Interviewer: The target is sex-regulated protein janus-A, from Pancrustacea: MNRLQLLSKGLRLIHKMSEEALAGVPLVHISPEGIFKYVMINVFDGGDASKAVIRGFADCTWHADIFEREEEVFKKLGLRAECPGGGRIEHNPEKKYLKVYGYSQGFGKADHAQTKRILATKYPDYTIEISDEGY

The starting binder is a nanobody: EVQLVESGGGVVQPGGSLRLSCAASGFTISSSVSYWYRQAAGIERELIARINHNGYKRYVDSVKGRFTISRDNSENTMYLQMNSLRAEDTGLYYCAKQLPLDDGIIVLKIWGQGTLVTVSS

Predicted structure:
Amino acid sequence: MNRLQLLSKGLRLIHKMSEEALAGVPLVHISPEGIFKYVMINVFDGGDASKAVIRGFADCTWHADIFEREEEVFKKLGLRAECPGGGRIEHNPEKKYLKVYGYSQGFGKADHAQTKRILATKYPDYTIEISDEGY
Amino acid sequence: EVQLVESGGGVVQPGGSLRLSCAASGFTISSSVSYWYRQAAGIERELIARINHNGYKRYVDSVKGRFTISRDNSENTMYLQMNSLRAEDTGLYYCAKQLPLDDGIIVLKIWGQGTLVTVSS
């Protein structure tokens, strides 16, 4: 299967999931301001296609707390979840600025460029910086 | 054409070693998360190891200390070194890889066809 056929397959599988299971799962749910840990979560219904979502909460001490909280929500919707990595987000709404950096000791470093692309769907007017450095 | 091809399976005595290979074509093996799964007869596929784009590795408890996931970017190939093999390690071993699509919002998991590992005396 070539890349165009794979993209078409992925879009069809995700469309089915969006209609049946994922309709209420936002791409981005992060604290409205501050510096906090974040995780990327791949959400799926047991098949090979998943939706990548960003979650980060100032009231979670550990990356695992974020993932476990969200995994319980997804489980109640009949969905499964996998965490490919995490980091930290600085969110300054006054300056329309996000910084994505760091890593999770437990899950590893997320692909921050992918995180930036997903954040841009909710914050299209923001300056979004990424860094592969820091914690 | 996007493809994963496993090799290196075979019959081995308990306590023995095998090295599995997963050759990628049509994409770069290091571009996202890659996995090894195994499937015993009558059981759902089980994730046993993963390696993310920057080399971070995770294992299930049943293989920790015995199995090592690695990759060689110049050969575009991922490996699973299996040591101290046990009868319960018998099964069909699959490599899999995430393929981010649509600016990374959609992630498709693609699979190889599997390679059989039999651990028997």

Where do they meet?

Designer: The binder's CDR3 pairs backbone to backbone with target Asp48, Ser50 and Ala52, and rests against the helix bearing Leu6 and Ile14. CDR2 covers the target loop from Gln105 to Asp111, while CDR1 reaches target Glu82. All structures here are generated by a model, and all outcomes are predicted from them rather than measured. Numbering is sequential along each chain, and each step mutates the parent, meaning the best binder so far.

Interviewer: What about methionine in place of Leu101 and tryptophan in place of Asp103, in CDR3?

Designer: A large predicted loss. In the parent, Leu101 touches target Leu7, and Asp103 lies against target Arg117, hydrogen-bonding to it through the backbone. The variant cannot be placed reliably. Bulk may be the trouble, but neither mutation is isolated.

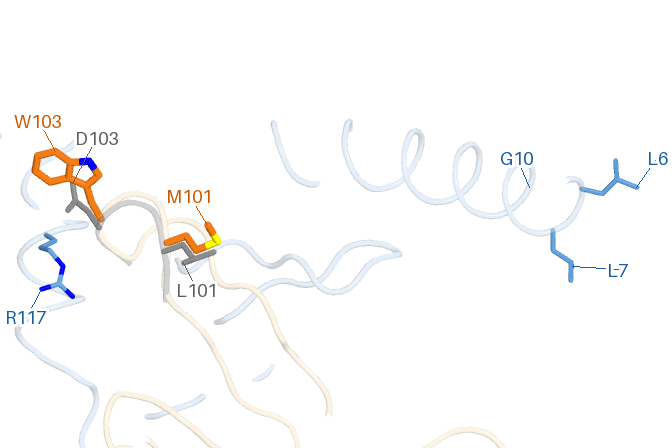
Methionine in place of Leu101 and tryptophan in place of Asp103 near target Leu7 and Arg117, with old side chains gray, new ones orange and target residues blue. Throughout, dashed lines are the polar contacts of just the one model drawn; a bond that most other predictions lack is treated as absent in the text.

Interviewer: Arginine in place of Tyr56 in CDR2, with valine in place of Leu99 in CDR3?

Designer: That comes out behind in the prediction. Arginine keeps a hydrogen bond to the backbone of target Gly106 but lacks the ring's packing along that loop. The shorter valine no longer reaches target Leu6. Either change could matter.

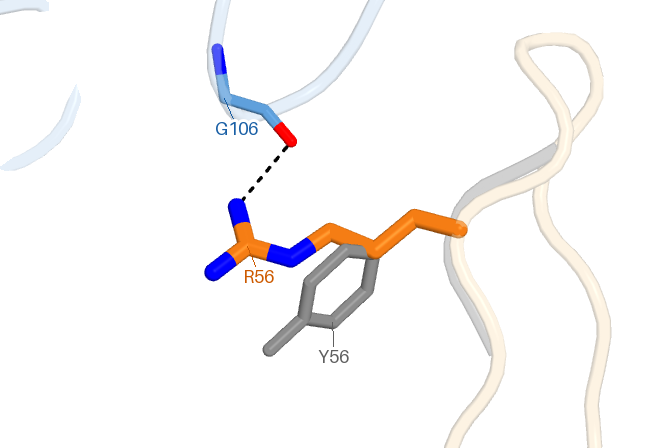
Arginine in place of Tyr56 near target Gly106, with the old binder overlaid on the new pose.

Interviewer: Lysine in place of Arg50 in CDR2, and asparagine in place of Lys109 in CDR3?

Designer: The variant is far less likely to bind, by the model. Arg50 bonds to the backbone of target Cys83 in the parent, and binder Lys109 pairs with target Asp48. No dependable arrangement emerges afterward, so the cause stays open.

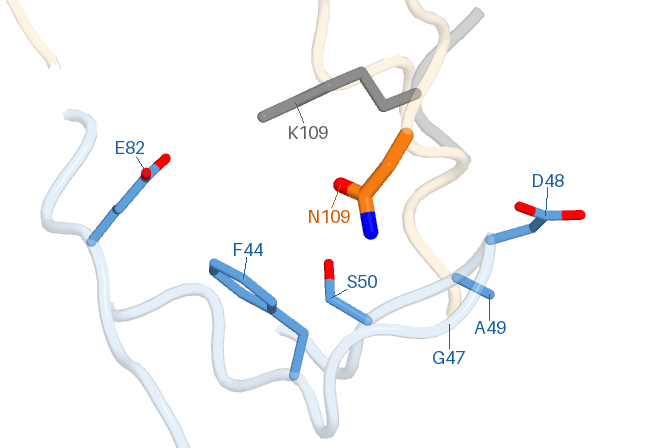
Asparagine in place of binder Lys109, with target Phe44, Asp48 and Glu82.

Interviewer: Histidine in place of Tyr35, in CDR1?

Designer: It falls far behind in the prediction. Tyrosine both touches and hydrogen-bonds to target Glu82, whereas histidine leaves the complex uncertain. The shorter side chain probably cannot reach that carboxylate.

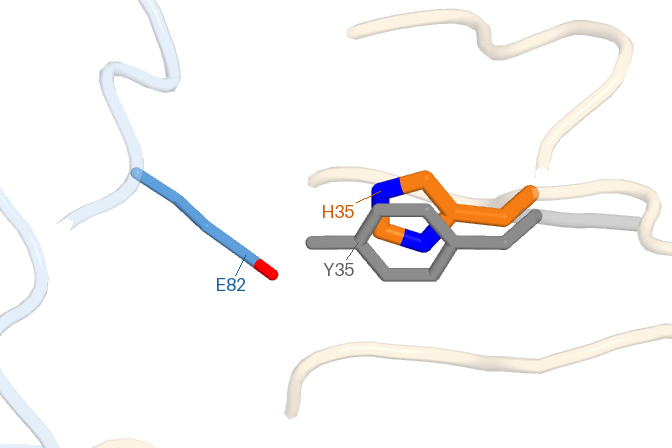
Histidine in place of Tyr35, beside target Glu82.

Interviewer: Arginine in place of Gly104, in CDR3?

Designer: The predicted loss is large. Glycine's backbone bonds to target Gln114, and with arginine the binder finds no convincing position. There may be no room for a long side chain, or the loop may need glycine's flexibility.

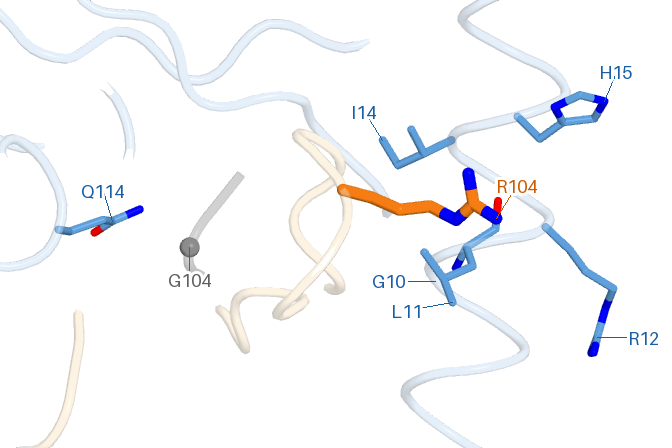
Arginine in place of Gly104, overlaid on the parent's pose near target Ile14 and Gln114.

Interviewer: Aspartate in place of Leu108, also in CDR3?

Designer: By the model, binding becomes much less likely. Leucine nestles against target Leu6, Asp48 and Ala49, while the variant has no trustworthy fit. Aspartate presumably sacrifices hydrophobic packing and brings a like charge near Asp48.

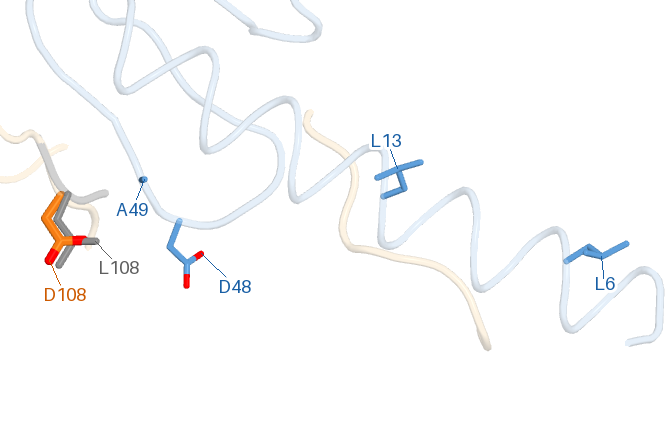
Aspartate in place of Leu108, with target Leu6, Asp48 and Ala49.

Interviewer: Next door, serine in place of Val107?

Designer: A predicted gain, and this becomes the parent. Backbone pairing with target Ser50 persists, and a small polar side chain may suit that neighbor better. Contacts also shift elsewhere: binder Asn52 meets target Pro84 and binder Asn54 bonds to the backbone of target Phe107, while binder Leu101 leaves target Leu7.

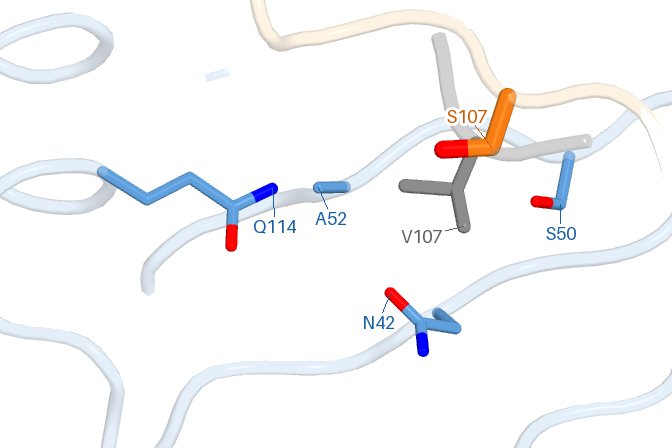
Serine in place of Val107, with target Asn42, Ser50 and Ala52.

Interviewer: Tryptophan in place of Asn52 and threonine in place of Tyr56, in CDR2?

Designer: Together they come out far behind in the prediction. Tryptophan trades contact with target Pro84 for bonds to the backbone of target Cys83 and Phe107. Threonine only grazes the loop that tyrosine covers, and binder His53 loses its packing against target Asp111. The new bonds apparently do not compensate.

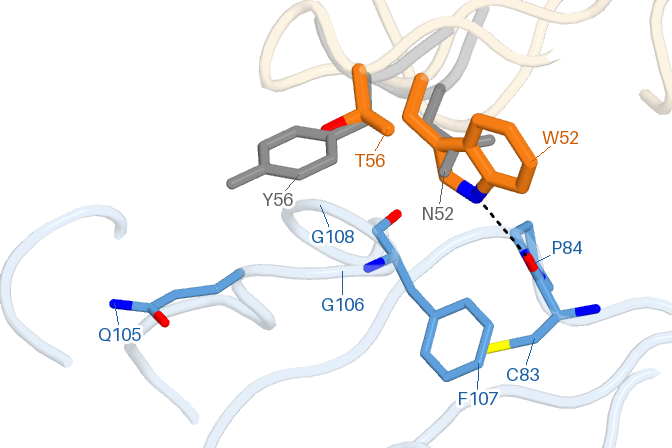
Tryptophan in place of Asn52 and threonine in place of Tyr56 near target Pro84 and Phe107, with the old binder overlaid on the new pose.

Interviewer: Serine in place of Thr28 in CDR1, with glycine in place of Asp103 in CDR3?

Designer: This pair is more likely to bind, by the model, and both mutations carry forward. Position 28 makes no lasting target contact either way. Asp103 by now only brushes target Arg117, and glycine restores the backbone hydrogen bond. Flexibility may help, though the credit cannot be divided.

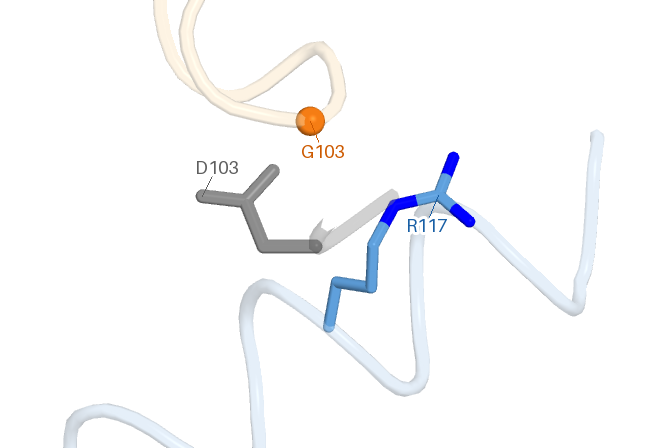
Glycine in place of Asp103, beside target Arg117.

Interviewer: Histidine in place of Arg58 in CDR2, and threonine in place of Ile106 in CDR3?

Designer: The prediction is about level, so the parent stays. Histidine drops the bond to the backbone of target Gly106. Threonine gives up target Ile14 and merely skims Ser50 and Lys51. The contacts do not explain why this costs so little.

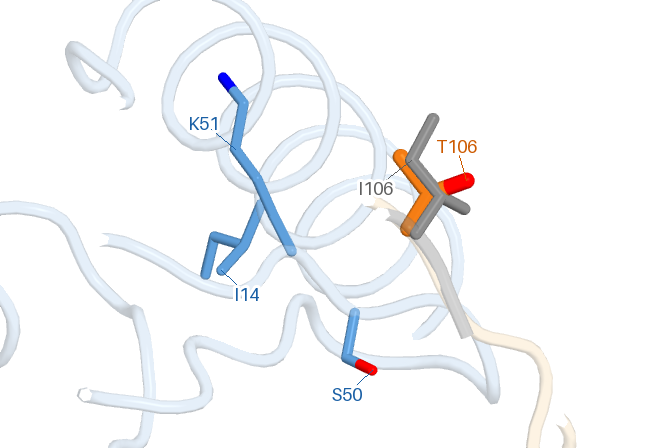
Threonine in place of Ile106, with target Ile14, Ser50 and Lys51.

Interviewer: Asparagine in place of Asp102, in CDR3?

Designer: No real predicted change, and it is not kept. Neither residue steadily engages the target, so the charge seems unimportant.

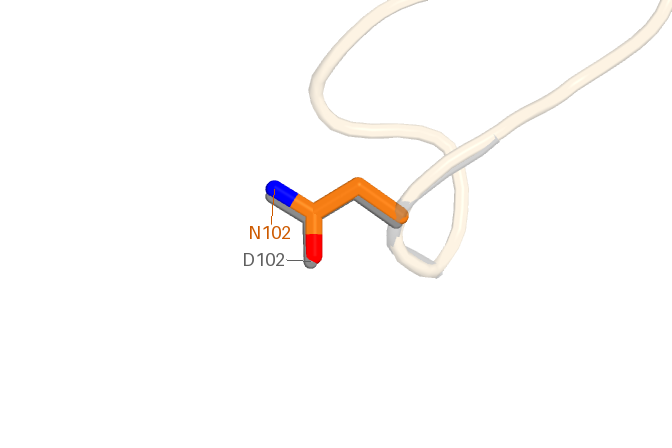
Asparagine in place of Asp102, with no target residue near enough to draw.

Interviewer: Phenylalanine in place of Leu101?

Designer: That brings a large predicted loss. Leucine makes only glancing contact with target Gly10, yet with phenylalanine the model cannot settle on a complex. A rigid ring may not fit beside that helix.

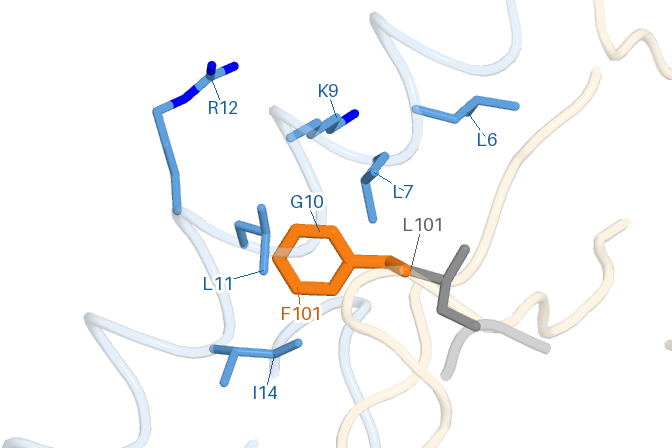
Phenylalanine in place of Leu101, overlaid on the parent's pose near target Leu7 and Gly10.

Interviewer: Leucine in place of Gln98, early in CDR3?

Designer: It comes out ahead in the prediction and becomes the parent. Glutamine hydrogen-bonds to target Asn42 and Ser50, whereas leucine leans on target Phe44. Covering an aromatic ring may be worth more than polar bonds that water can also supply.

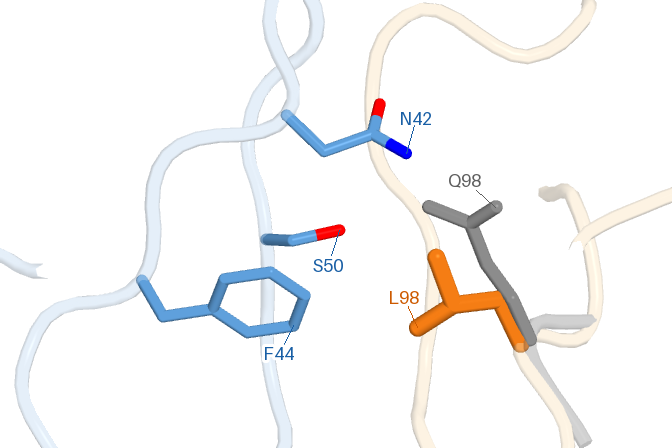
Leucine in place of Gln98, with target Asn42, Phe44 and Ser50.

Interviewer: And asparagine in place of Asp102 on this parent?

Designer: Again a predicted tie, and the parent stands. Position 102 remains free of steady contact, although binder His53 gains a bond to the backbone of target Asp111.

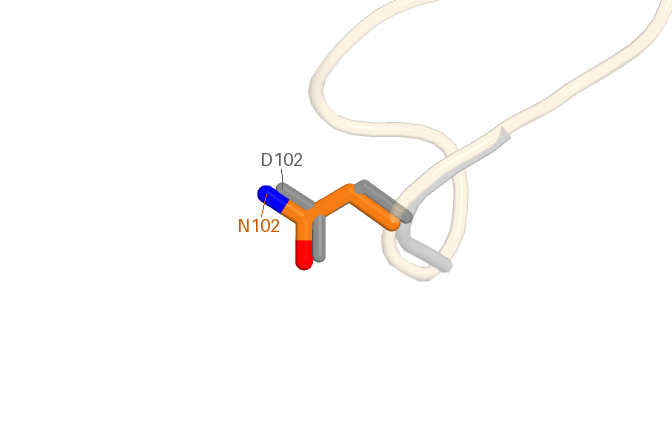
Asparagine in place of Asp102, with no target residue within drawing range.

Interviewer: Glutamine in place of Tyr56, with isoleucine in place of Leu98?

Designer: The model makes this far less likely to bind. Isoleucine still meets target Phe44, but glutamine retains only target Gly108 from tyrosine's loop contacts. Binder Tyr35 and Arg50 stop packing against target Glu82, which gains a salt bridge to binder Lys109. Either mutation could drive that rearrangement.

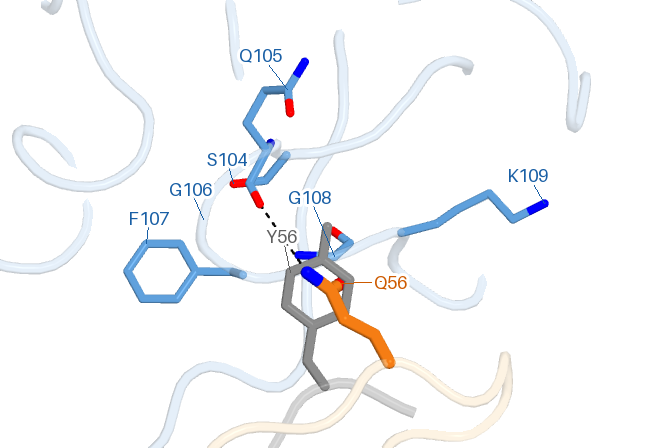
Glutamine in place of Tyr56, along target Ser104 to Lys109.

Interviewer: Methionine in place of Val33, in CDR1?

Designer: It draws roughly even in the prediction and is not carried forward. Methionine packs against target Pro84, which valine hardly reaches. Meanwhile CDR2 hydrogen bonds reshuffle and binder Arg50 loses its packing with target Glu82, perhaps canceling any benefit.

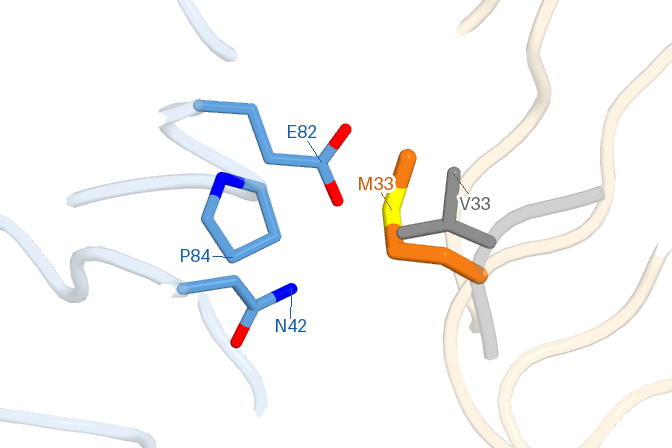
Methionine in place of Val33, with target Asn42, Glu82 and Pro84.

Interviewer: Asparagine in place of Tyr56?

Designer: Neither a predicted gain nor a loss, so tyrosine stays. Asparagine covers less of the target loop, but bonds to the backbone of Gly106 instead of Gln105 and still touches Phe107. The ring therefore seems dispensable, and the earlier losses here each involve a second mutation.

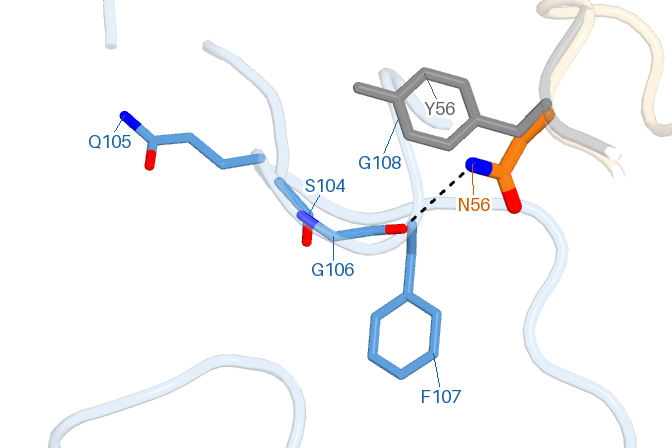
Asparagine in place of Tyr56, along target Ser104 to Gly108.

Interviewer: Which design is best overall?

Designer: The one with serine in place of Thr28, leucine in place of Gln98, glycine in place of Asp103 and serine in place of Val107. Its interface is confidently modeled, and it comes out far ahead of the start in the prediction: EVQLVESGGGVVQPGGSLRLSCAASGFSISSSVSYWYRQAAGIERELIARINHNGYKRYVDSVKGRFTISRDNSENTMYLQMNSLRAEDTGLYYCAKLLPLDGGIISLKIWGQGTLVTVSS

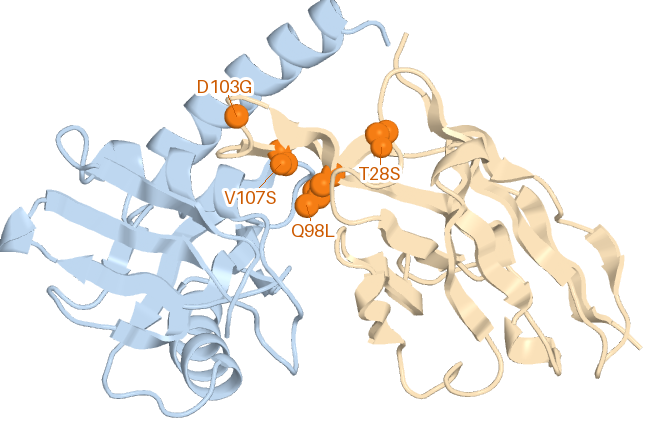
The final complex, with the target pale blue, the binder pale orange and side chains that differ from the start as orange spheres.

Interviewer: What does this target want from a binder?

Designer: The predictions favor a CDR3 whose residues 105, 107 and 109 pair with the target backbone at Ala52, Ser50 and Asp48. Around that pairing, they favor small, polar serine at binder position 107, leucine at 98 against target Phe44, hydrophobic leucine at 108, and glycine at 104 and possibly 103. Outside CDR3, they favor Tyr35 reaching target Glu82, and tyrosine or asparagine at 56, both bonding to and packing along the target loop.

They argue against a long charged residue at binder position 104, an aromatic ring at 101, a negative charge at 108 and the shorter histidine at 35. Binder positions 33, 58, 102 and 106 appear to tolerate the substitutions tried.